# Antibody changes against an HTH iclR-type domain protein

The target is the HTH iclR-type domain-containing protein from Porphyrobacter sp. CACIAM 03H1.

Target sequence: MINDLHRAAQSSGSYAAVNDSSYADDACLEAAKMLQAQRQKRFSYFSNRAMFTDLCWDILLCLFIGDAEARSASLGELSGAANCSPSTALRWLNVLVEEGIVRIVNHSEHVPEIGVALSAQGHSTMRRYLIDVATDSAPAMQP

Starting Fv, numbered sequentially along each chain: VH: QVQLQQSDAELVKPGASVKISCKASGYTYKSNAMHWAKQKPEQGLEWIGYINFNDGTTKYNEKFKGKATLTADKSSSTAYMQLNSLTSEDSAVYFCKRGVLGHWGQGTTLTVSS VL: DIQMTQSPASLSVSVGETVTITCRASENIYGQLAWYQQKQGKSPQLLVYAADTLADGVPSRFSGSGSGTQYSLKINSLQSEDFGSYYCQHYILGLSTFGGGTRLEIK

All structures and outcomes here are model predictions, untested by experiment.

## Round 1: VL I92K and VL L95I

In CDR-L3, VL I92 rests on the target's L90 and VL L95 grazes its H107. Would VL I92K with VL L95I help or hurt predicted binding?

Hurt, badly. The model finds no reliable pose. A charged lysine may suit the hydrophobic L90 poorly, though neither change is tested alone.

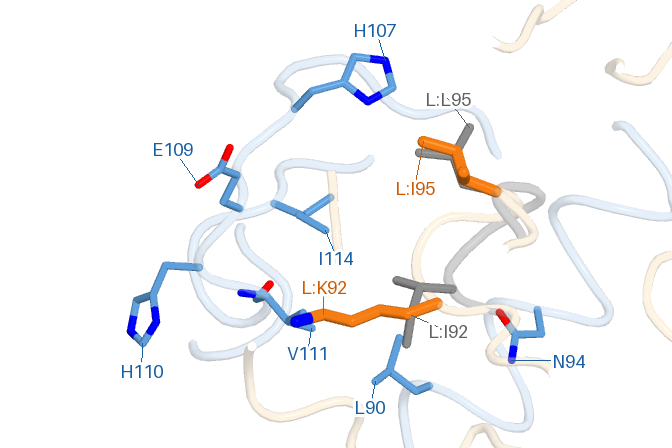
VL I92K and L95I, overlaid on the earlier pose near target L90 and H107, with old side chains gray, new ones orange and target residues blue. Throughout, dashed lines are the polar contacts of just the one model drawn; some don't hold up in repeat predictions, and the text doesn't count them.

## Round 2: VH N54S and VL Y91W

VH N54, in CDR-H2, hydrogen-bonds to target Q121, while VL Y91 brushes target N94. True or false: with VH N54S and VL Y91W, predicted binding about equals the starting baseline's?

False; it is worse. The serine keeps its bond, and the tryptophan lies against N94 and adds a backbone hydrogen bond, so the contacts leave the decline unexplained.

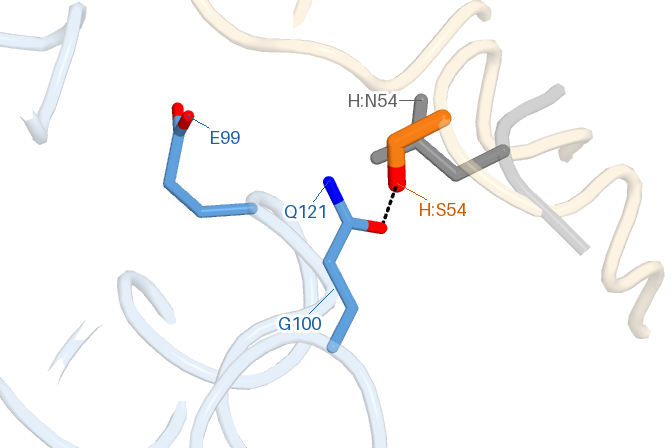
VH N54S near target E99, G100 and Q121.

## Round 3: VH A33L and VL L95I

VH A33, in CDR-H1, hardly reaches target E98, and VL L95 skims target H107. What do VH A33L and VL L95I do to predicted binding?

It becomes stronger, and both changes enter the baseline. The leucine meets target V97 and E98, the isoleucine meets target I104 and H107, and VH S31 gains contacts with E98. Fuller hydrophobic packing probably helps, though the credit cannot be divided.

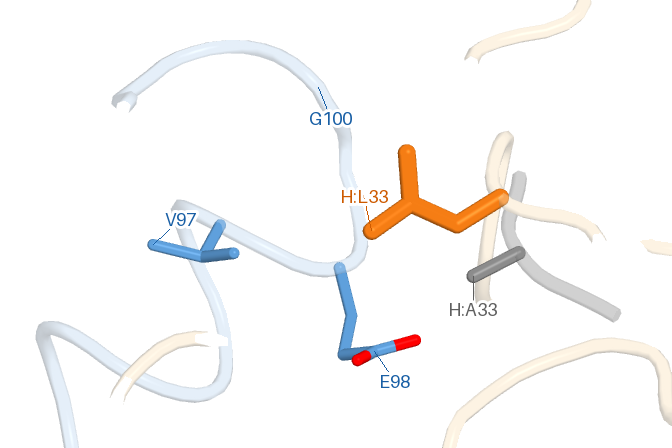
VH A33L near target V97, E98 and G100.

## Round 4: VH L33Q and VH V100L

VH L33 covers target V97 and E98. VH V100, in CDR-H3, touches E98 and bonds to it through its backbone. Are VH L33Q and VH V100L a predicted improvement or regression?

A regression. The glutamine trades packing on V97 for a bond to its backbone, the leucine additionally reaches target N94, and VH S31 lets go of E98. The lost hydrophobic cover and hydrogen bonds may outweigh the gains.

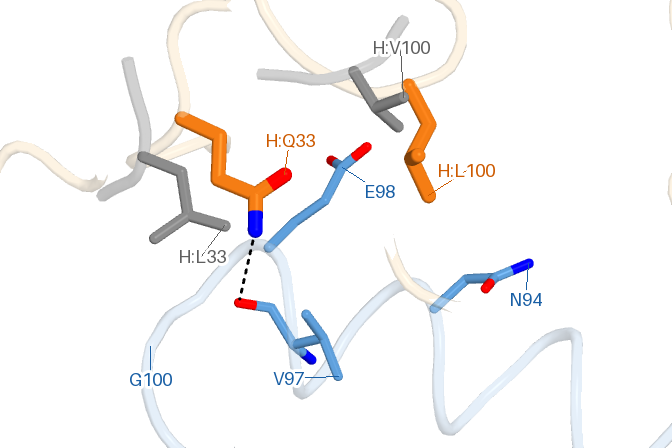
VH L33Q and V100L near target N94, V97 and E98.

## Round 5: VH Y27L and VL Y91L

VH Y27, in CDR-H1, grazes target S47. VL Y91 now leans on target N94 and makes a backbone hydrogen bond to it. Are VH Y27L and VL Y91L likely to strengthen binding?

No, they are predicted to weaken it. VH L27 has no lasting contact, VL L91 keeps only the bond, and VH V100 loses E98. Looser contact along this target helix may be responsible.

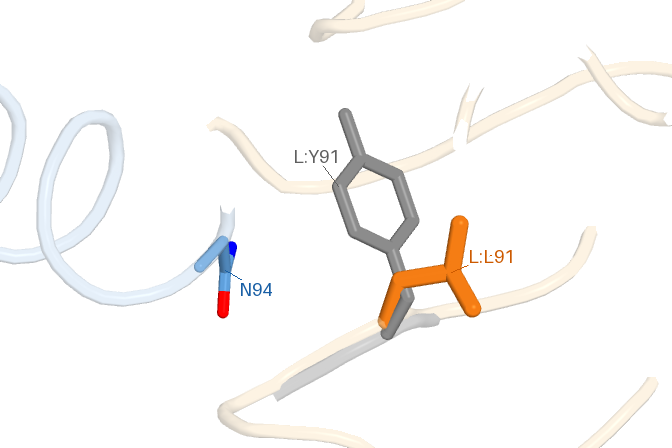
VL Y91L beside target N94.

## Round 6: VH N32I and VL G31E

VH N32 shares a backbone hydrogen bond with target E98, touches target E99 and bonds to its backbone. VL G31, in CDR-L1, has no steady partner. Would VH N32I and VL G31E help or hurt predicted binding?

Help, and both join the baseline. The isoleucine keeps all but the bond to E99, while the glutamate hydrogen-bonds to target S87. Serine's hydroxyl suits a carboxylate, which plausibly contributes, but neither change is isolated.

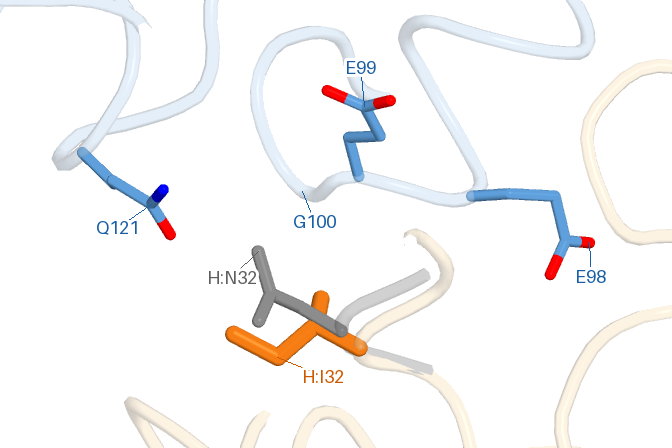
VH N32I near target E98 and E99.

## Round 7: VL I92L and VL L93F

VL I92 sits against target L90, V111 and I114. VL L93 touches target L90, L93 and V97, and its backbone bonds to N94. True or false: VL I92L with VL L93F leaves predicted binding about equal?

False; it is far worse, with no dependable pose. Both replacements are hydrophobic, suggesting that this patch also demands a particular shape.

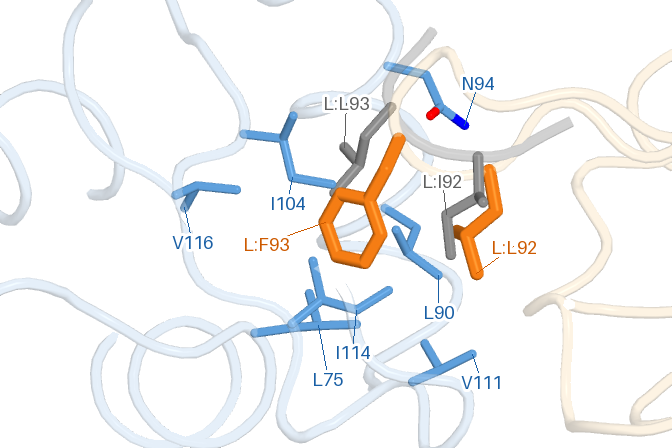
VL I92L and L93F, overlaid on the earlier pose near target L90, N94, V111 and I114.

## Round 8: VH I32V and VH N54Q

VH I32 contacts target E98 and E99, and VH N54 bonds to target Q121. What consequence do VH I32V and VH N54Q have for predicted binding?

Essentially none, so the baseline stays. Valine preserves both contacts, while glutamine only brushes Q121, suggesting that this hydrogen bond is dispensable.

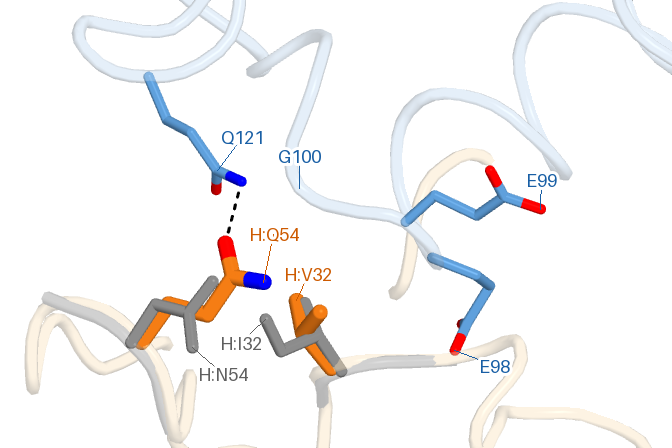
VH I32V and N54Q near target E98, E99 and Q121.

## Round 9: VH Y29F and VH K30T

In CDR-H1, VH Y29 has no steady partner and VH K30 rests on target N48. Are VH Y29F and VH K30T a predicted improvement or regression?

Neither; they perform on par and are not kept. Neither new residue holds the target. VH S31 releases target E98 while VH I32, L33 and H35 gain contacts there, perhaps compensating.

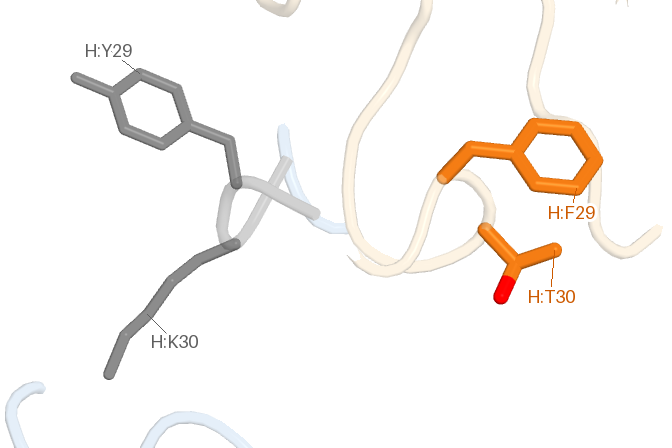
VH Y29F and K30T, with the old binder overlaid on the new pose and no target residue close enough to draw.

## Round 10: VH I32Q and VL I92A

VH I32 meets target E98 and E99, and VL I92 covers target L90, V111 and I114. Are VH I32Q and VL I92A likely to strengthen binding?

No, they are predicted to weaken it greatly. The glutamine retains its contacts, but the alanine merely skims L90 and N94. Lost hydrophobic packing is the likelier cause.

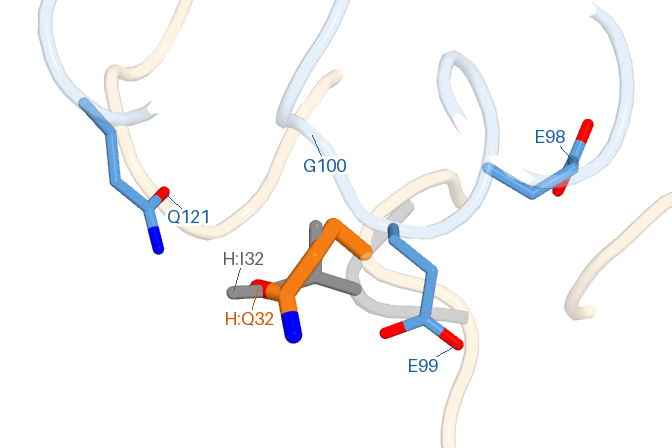
VH I32Q near target E98 and E99.

## Round 11: VH N54K and VL T53D

VH N54 bonds to target Q121, while VL T53, in CDR-L2, has no regular contact. Would VH N54K and VL T53D help or hurt predicted binding?

Neither, really, and the baseline stands. The lysine lies against Q121 and the aspartate forms a salt bridge with target R91. VL Y30 loses target L90, possibly offsetting that gain.

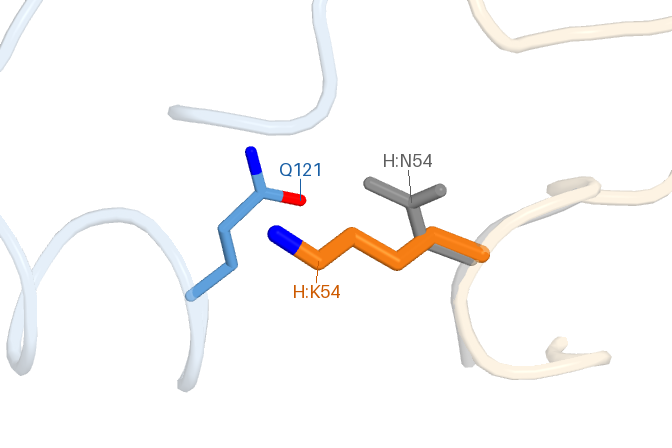
VH N54K beside target Q121.

## Round 12: VH N54K and VL G94A

VH N54 has its bond to target Q121, and VL G94, in CDR-L3, grazes target V97 and E98. True or false: VH N54K with VL G94A leaves predicted binding about equal?

True, so the baseline stays. The lysine again rests on Q121, and the alanine's methyl seems to add little, brushing target N94, V97 and E98.

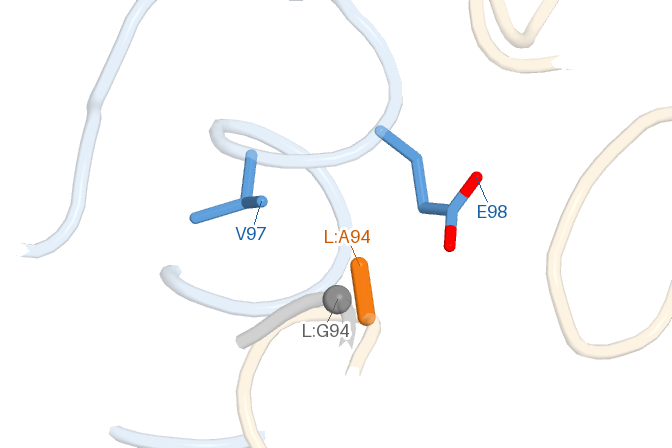
VL G94A near target V97 and E98.

## Round 13: VH N54K and VL L33V

VH N54 bonds to target Q121, and VL L33, in CDR-L1, has no steady target contact. What do VH N54K and VL L33V do to predicted binding?

It is about unchanged, and neither is kept. The valine also stays clear of the target, and lysine's packing on Q121 apparently serves as well as asparagine's bond.

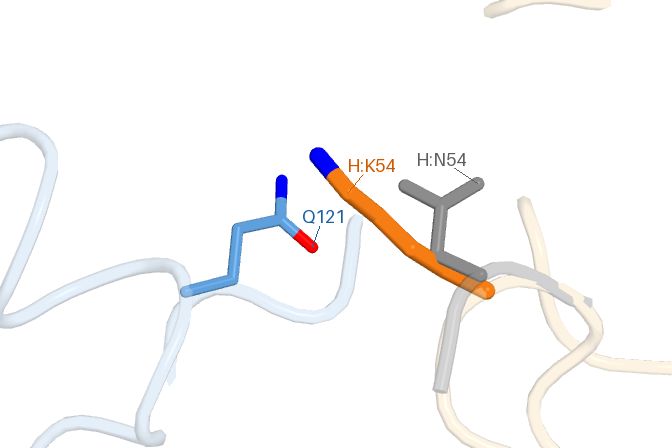
VH N54K next to target Q121.

## Round 14: VH L33T and VL Y30W

VH L33 covers target V97 and E98. VL Y30 spans target P86, S87, L90, V111 and P112, with a backbone bond to S87. Are VH L33T and VL Y30W a predicted improvement or regression?

A large regression. The threonine loses V97 and scarcely reaches E98, VH H35 loses its bond to E98, and the tryptophan gives up S87. Disturbing either site could account for it.

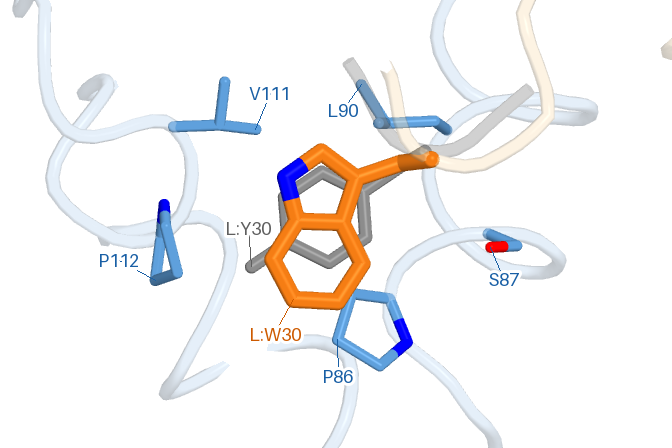
VL Y30W near target P86, S87, L90, V111 and P112.

## What does this target want from a binder?

The best design comes from round 6 and carries VH N32I, VH A33L, VL G31E and VL L95I. It is predicted to bind far better than the start, with moderate confidence in the interface.

Final sequence: VH: QVQLQQSDAELVKPGASVKISCKASGYTYKSILMHWAKQKPEQGLEWIGYINFNDGTTKYNEKFKGKATLTADKSSSTAYMQLNSLTSEDSAVYFCKRGVLGHWGQGTTLTVSS VL: DIQMTQSPASLSVSVGETVTITCRASENIYEQLAWYQQKQGKSPQLLVYAADTLADGVPSRFSGSGSGTQYSLKINSLQSEDFGSYYCQHYILGISTFGGGTRLEIK

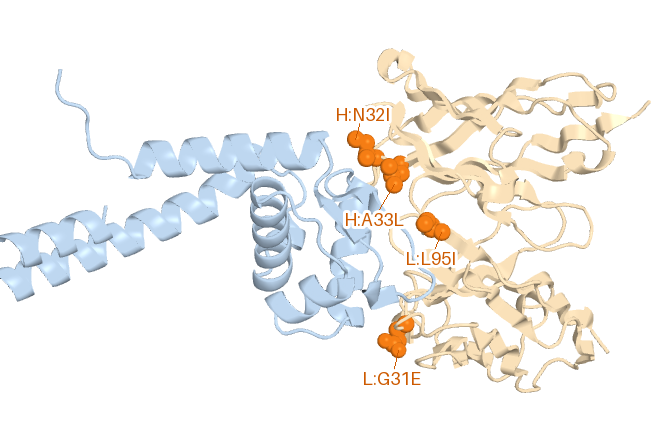
The final complex, with the target pale blue, the binder pale orange and changed side chains as orange spheres.

The predictions favor closely fitted hydrophobic side chains around target L90: tyrosine at VL 30, isoleucine at VL 92 and leucine at VL 93. They also favor leucine at VH 33 over target V97 and isoleucine at VL 95 beside target H107. Polar partners complete the interface: VH S31 and H35 for target E98, VL Q32 for N94, and VL E31 for S87. VH 32 accepts isoleucine or valine, and VH 54 tolerates asparagine, glutamine or lysine.

The predictions discourage polar residues at VH 33, replacing VL Y91, and reshaping VL 30, 92 or 93, although every such change comes paired with another. An added salt bridge or hydrogen bond does not guarantee a predicted gain.